# Mutations in a minibinder against a methyltransferase DNA binding domain protein

The target is the methylated-DNA-[protein]-cysteine S-methyltransferase DNA binding domain-containing protein from Bacillota.

Target sequence: MEAFTQRVIEIVGSIPEGRVMTYGQVARNAGSPRAARQVVRILHSMSKKYKLPWHRVVNAKGEISIQDDASYEMQILLLQTEGIEMAERGQLDLIRYQVKAQDRAPKT

Starting binder sequence: NNDSKKEQKQIFLLAKIVLKMAKKKILRKIKKSGGKDKQALRDLKEVEALLKEISAAPRGDTDISRRAYKFLVKILTPGQ

The structures and effects on binding described here are computed estimates, presumably reasonable, but none has been measured.

1. With Gly79Asn and Gln80His in its C-terminal loop, the binder is predicted to bind less readily. Gly79 makes a backbone hydrogen bond with target His44, while Gln80 only grazes target Ser45. The variant cannot be placed reliably. The loop may need glycine's flexibility, but either mutation could be responsible.

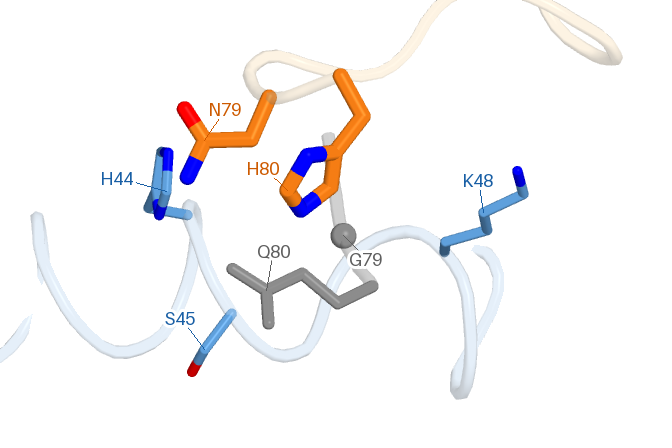
Gly79Asn and Gln80His overlaid on the parent's pose, with old side chains gray, new ones orange, and target His44, Ser45 and Lys48 blue. Here and below, any dashes link polar atoms that lie close in one sampled model; some don't hold up in repeat predictions, and the text doesn't count them.

2. The Leu72Met variant is expected to bind far less avidly than the parent sequence, still the starting binder. Leu72, in helix 3, rests against target Met74, and with methionine no dependable pose emerges. Both are hydrophobic, so leucine's branched shape probably matters.

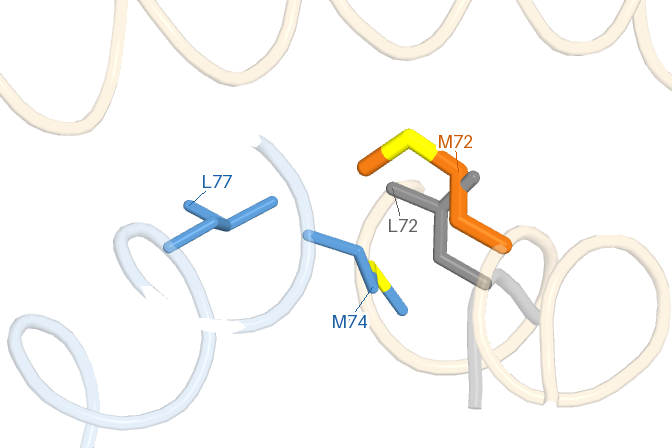
Leu72Met beside target Met74 and Leu77.

3. With Ile17Lys in place, the modelled binder far outbinds the parent sequence. Ile17, in helix 1, has no lasting partner, whereas lysine lies against target Glu73 and forms a salt bridge with it. That pairing apparently outweighs the like charge of target Arg89 nearby. Lys17 is carried forward.

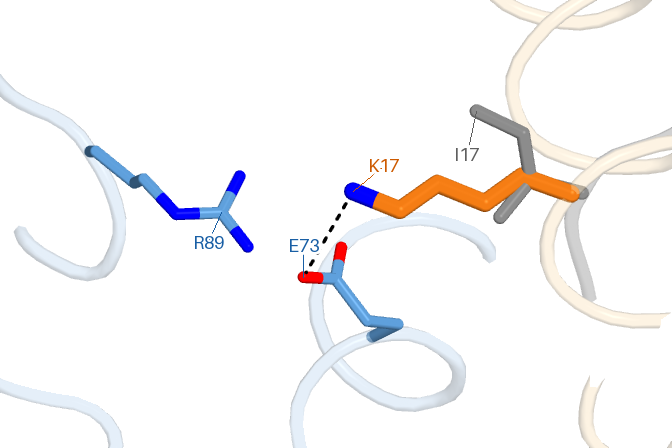
Ile17Lys with target Glu73 and Arg89.

4. The prediction for Ile11Thr is a large loss of binding. At this helix 1 position, both side chains only brush target Leu77, Gln80 and Thr81. Losing hydrophobic surface may be costly, but the contacts do not explain so large an effect.

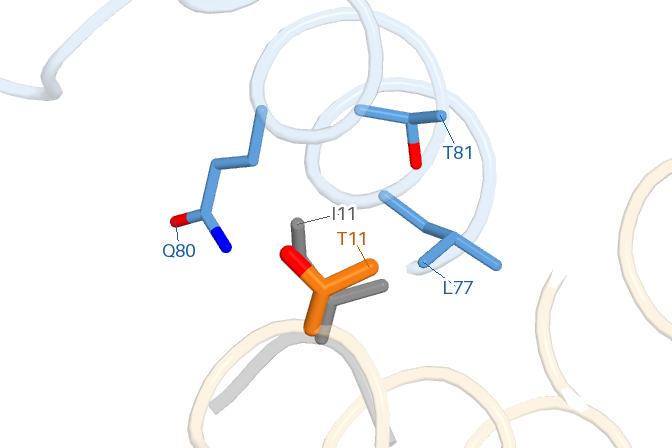
Ile11Thr near target Leu77, Gln80 and Thr81.

5. Together, Val73Phe and Gly79Thr are predicted to hurt binding badly. In helix 3, Val73 sits on target Met74, but phenylalanine lies against Pro53, His55 and Leu78 instead. Thr79 meets target Asp68 in place of glycine's bond to His44, and binder Pro78 shifts its hydrogen bonding from target Lys48 to His44. The tail seems displaced, though this trial cannot say by which mutation.

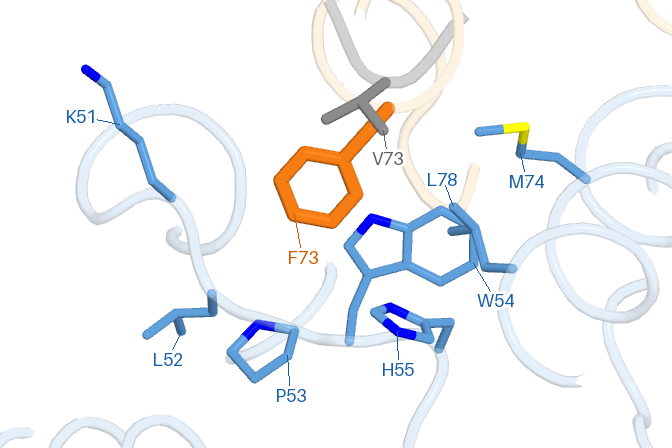
Val73Phe among target residues including Pro53, His55, Met74 and Leu78.

6. Consider Leu76Val, which sharply weakens computed binding. Leu76, at the end of helix 3, spans target Ala70 and Met74, while the shorter valine reaches only Met74. The adjoining loop also rearranges its contacts, and binder Pro78 loses its backbone bond to target Lys48. This position probably needs more reach than valine offers.

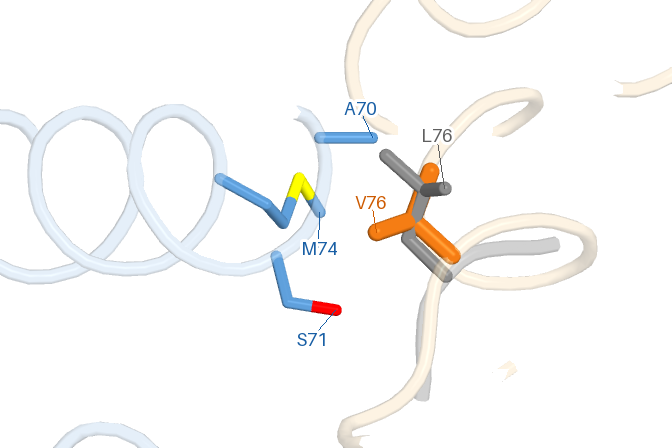
Leu76Val with target Ala70, Ser71 and Met74.

7. Carrying Ile11Tyr, the binder is expected to bind much less readily. Where isoleucine makes only glancing contact, tyrosine presses on target Gln80 and Thr81 and hydrogen bonds to the Gln80 backbone. In helix 3, however, Tyr69 moves from target Thr81 to Met74, and Val73 loses Met74. Accommodating the ring may disturb packing elsewhere.

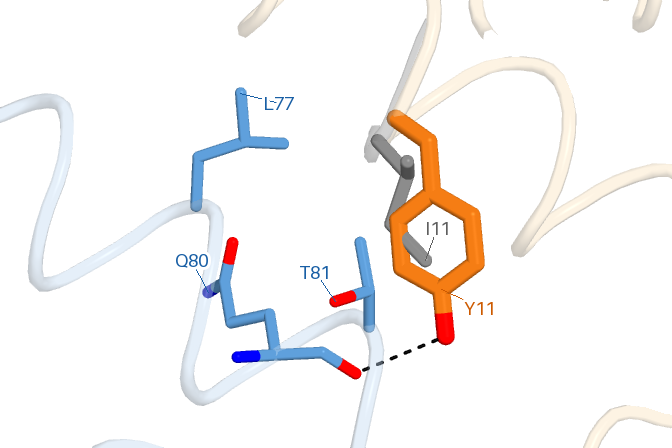
Ile11Tyr beside target Leu77, Gln80 and Thr81.

8. The Lys17Tyr variant is predicted to bind less avidly than the parent sequence. Tyrosine still lies against target Glu73 but cannot form the salt bridge, and binder Met21 loses its contact with that glutamate. This suggests that charge supplies much of lysine's advantage.

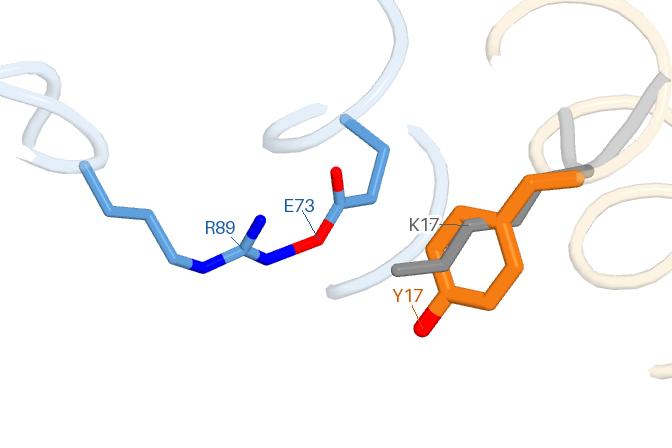
Lys17Tyr with target Glu73 and Arg89.

9. With Asp3Leu in the N-terminal loop, the binder is computed to outbind the parent sequence. Aspartate has no persistent contact, while leucine lightly touches target Gln80, Thr81 and Gly83. Binder Ile11 also settles onto target Thr81, and binder Lys25 onto target Ala70, so the benefit may come from better seating of helix 1. Leu3 joins the parent sequence.

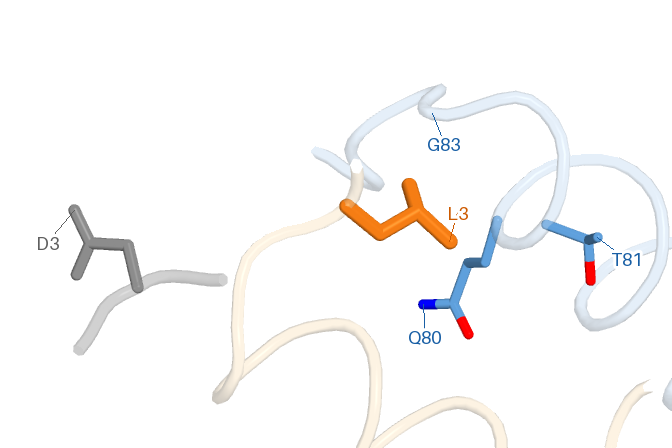
Asp3Leu near target Gln80, Thr81 and Gly83, with the old binder overlaid on the new pose.

10. The prediction for Glu7Gln with Tyr69Val is a gain in binding. In helix 1, Glu7 sits near target Glu85, and neutral glutamine, which grazes Gly83 and Glu85, presumably relieves the repulsion. In helix 3, tyrosine's contacts with target Leu78 and Thr81 give way to valine's with Leu77. The contributions cannot be separated, and both mutations are kept.

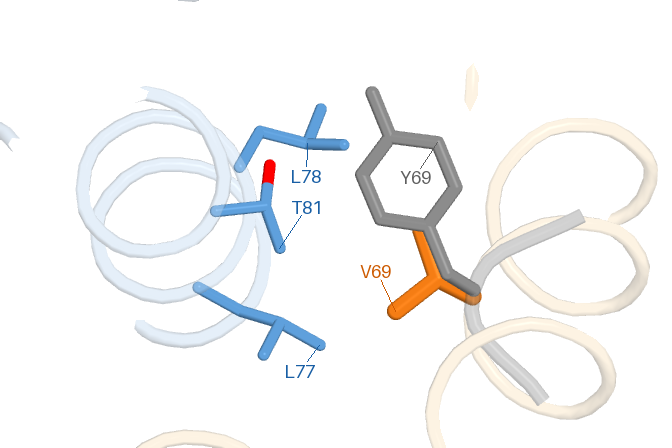
Tyr69Val with target Leu77, Leu78 and Thr81.

11. The Ser33Lys mutation is roughly neutral for predicted binding. Neither side chain engages the target from this far end of helix 1. A hydrogen bond appears between binder Asn1 and target Glu17 without evident benefit, and Ser33 stays.

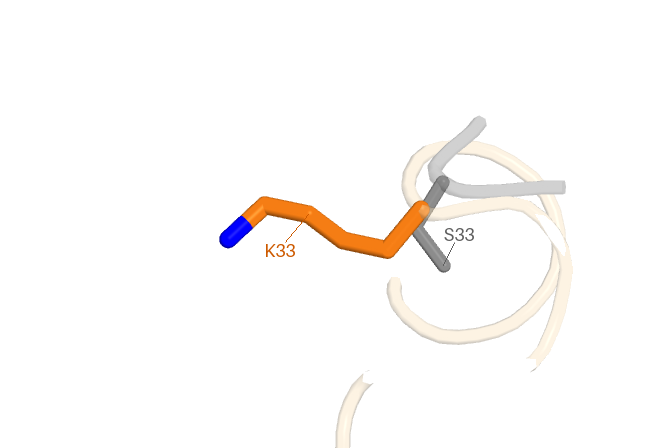
Ser33Lys, with no target residue close enough to draw.

12. Take Leu3Phe with Leu14Phe, a pair that hurts modelled binding. Phe3 rests on target Thr81, which leucine only brushes. In helix 1, Leu14 covers target Glu73, Ile76 and Leu77, but Phe14 retains only Ile76. That narrower footprint is a plausible cause, although neither mutation is tested alone.

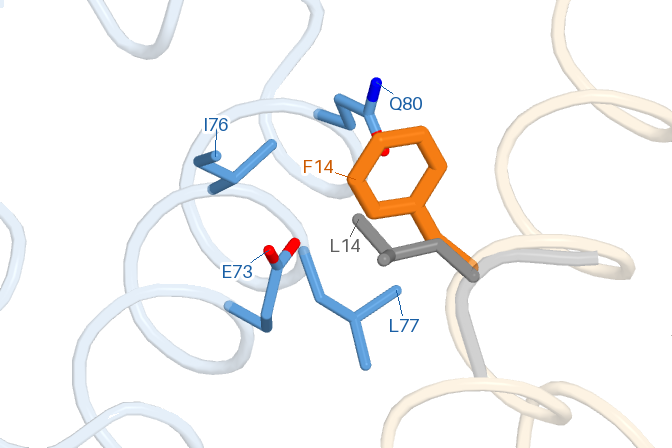
Leu14Phe with target Glu73, Ile76, Leu77 and Gln80.

13. Given Leu76Phe, the binder is expected to bind about as before. Unlike valine, phenylalanine keeps both target Ala70 and Met74, supporting the idea that reach matters. Elsewhere, binder Pro78 gains target Ser47, while the binder's Lys25, Val73 and Lys74 lose their respective contacts with target Asp68, Met74 and Lys48. The parent sequence keeps Leu76.

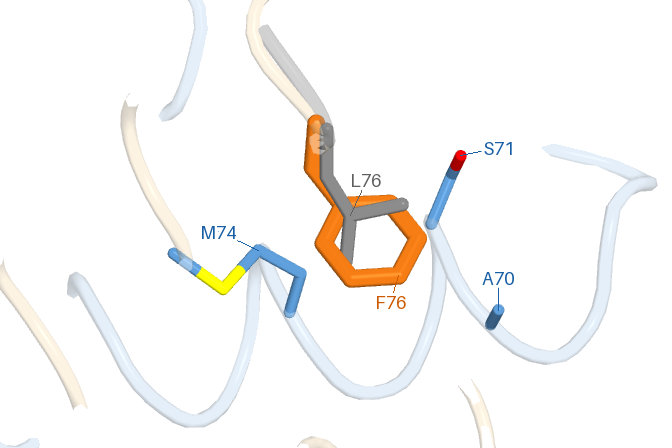
Leu76Phe beside target Ala70, Ser71 and Met74.

14. The Lys74Tyr variant is predicted to bind about as well as the parent sequence. Lys74, in helix 3, has a backbone hydrogen bond with target Lys48, which tyrosine merely skims. That bond appears dispensable, but the mutation is not adopted.

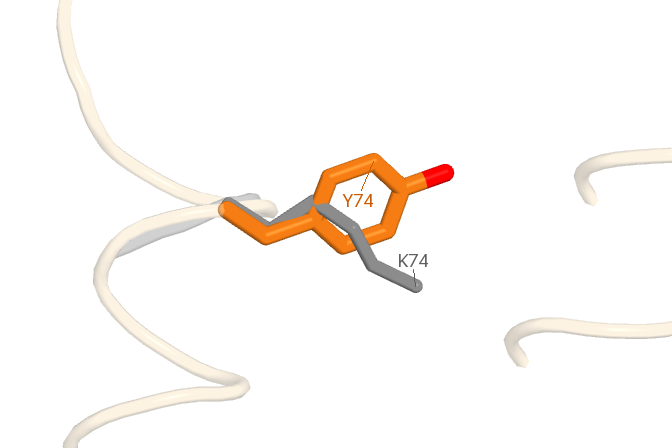
Lys74Tyr, with no target residue near enough to show.

15. With Val18Lys and Leu72Tyr in place, computed binding falls far below that of the parent sequence. Val18, in helix 1, nestles against target Glu73, Met74 and Leu77, and binder Leu72 shares Met74. The variant has no trustworthy pose. Burying a charge or crowding this patch with a ring could each account for that.

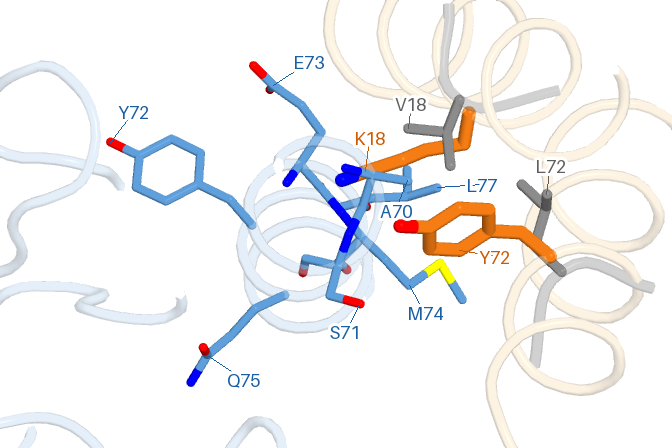
Val18Lys and Leu72Tyr overlaid on the parent's pose, near target residues including Glu73, Met74 and Leu77.

16. The prediction for Thr77Trp is essentially no change in binding. In the C-terminal loop, Thr77 contacts target Ser47 and Lys48, and tryptophan adds Lys51 and Trp54. Losses may offset this: binder Lys74 and Pro78 give up their hydrogen bonds to target Lys48, and binder Leu76 leaves target Ala70. Thr77 is retained.

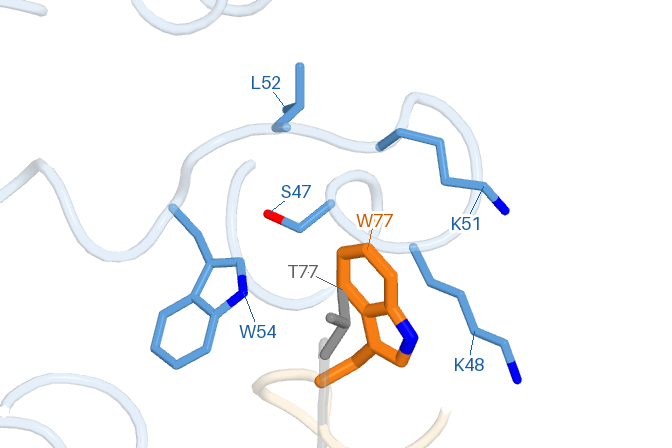
Thr77Trp among target residues including Ser47, Lys48, Lys51 and Trp54.

The best design overall is that of trial 10, carrying Asp3Leu, Glu7Gln, Ile17Lys and Tyr69Val. It is predicted to bind far better than the start, with a confidently modelled interface.

Final binder sequence: NNLSKKQQKQIFLLAKKVLKMAKKKILRKIKKSGGKDKQALRDLKEVEALLKEISAAPRGDTDISRRAVKFLVKILTPGQ

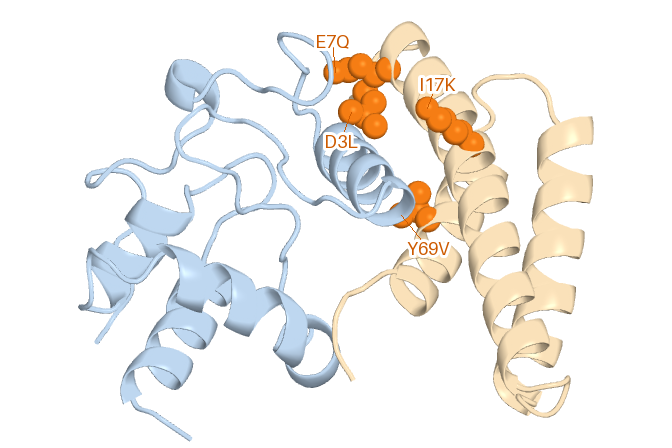
The final complex, with the target pale blue, the binder pale orange and side chains that differ from the start as orange spheres.

Against this target, the predictions favor mainly aliphatic packing along the helix bearing Met74 and Leu77. The binder supplies Ile11, Leu14, Ala15, Val18 and Met21 from helix 1, and Val69, Leu72, Val73 and Leu76 from helix 3. Shape seems important: position 11 prefers isoleucine to threonine or tyrosine, position 72 prefers leucine to methionine, and position 76 accepts leucine or phenylalanine but not valine.

Around that core, they favor a positive side chain at binder position 17 facing target Glu73, leucine over aspartate at 3, and neutral Gln7 together with compact Val69. Binder Pro78 and Gly79 hold the tail through backbone bonds to target Lys48 and His44, and both variants replacing that glycine fare worse. Aromatic rings at binder positions 14, 72 and 73 and a charge at 18 also look best avoided, though these warnings, like that for glycine, rest on paired mutations. Extra local contacts from a large ring, as with Tyr11 or Trp77, bring no predicted gain when others are lost alongside them.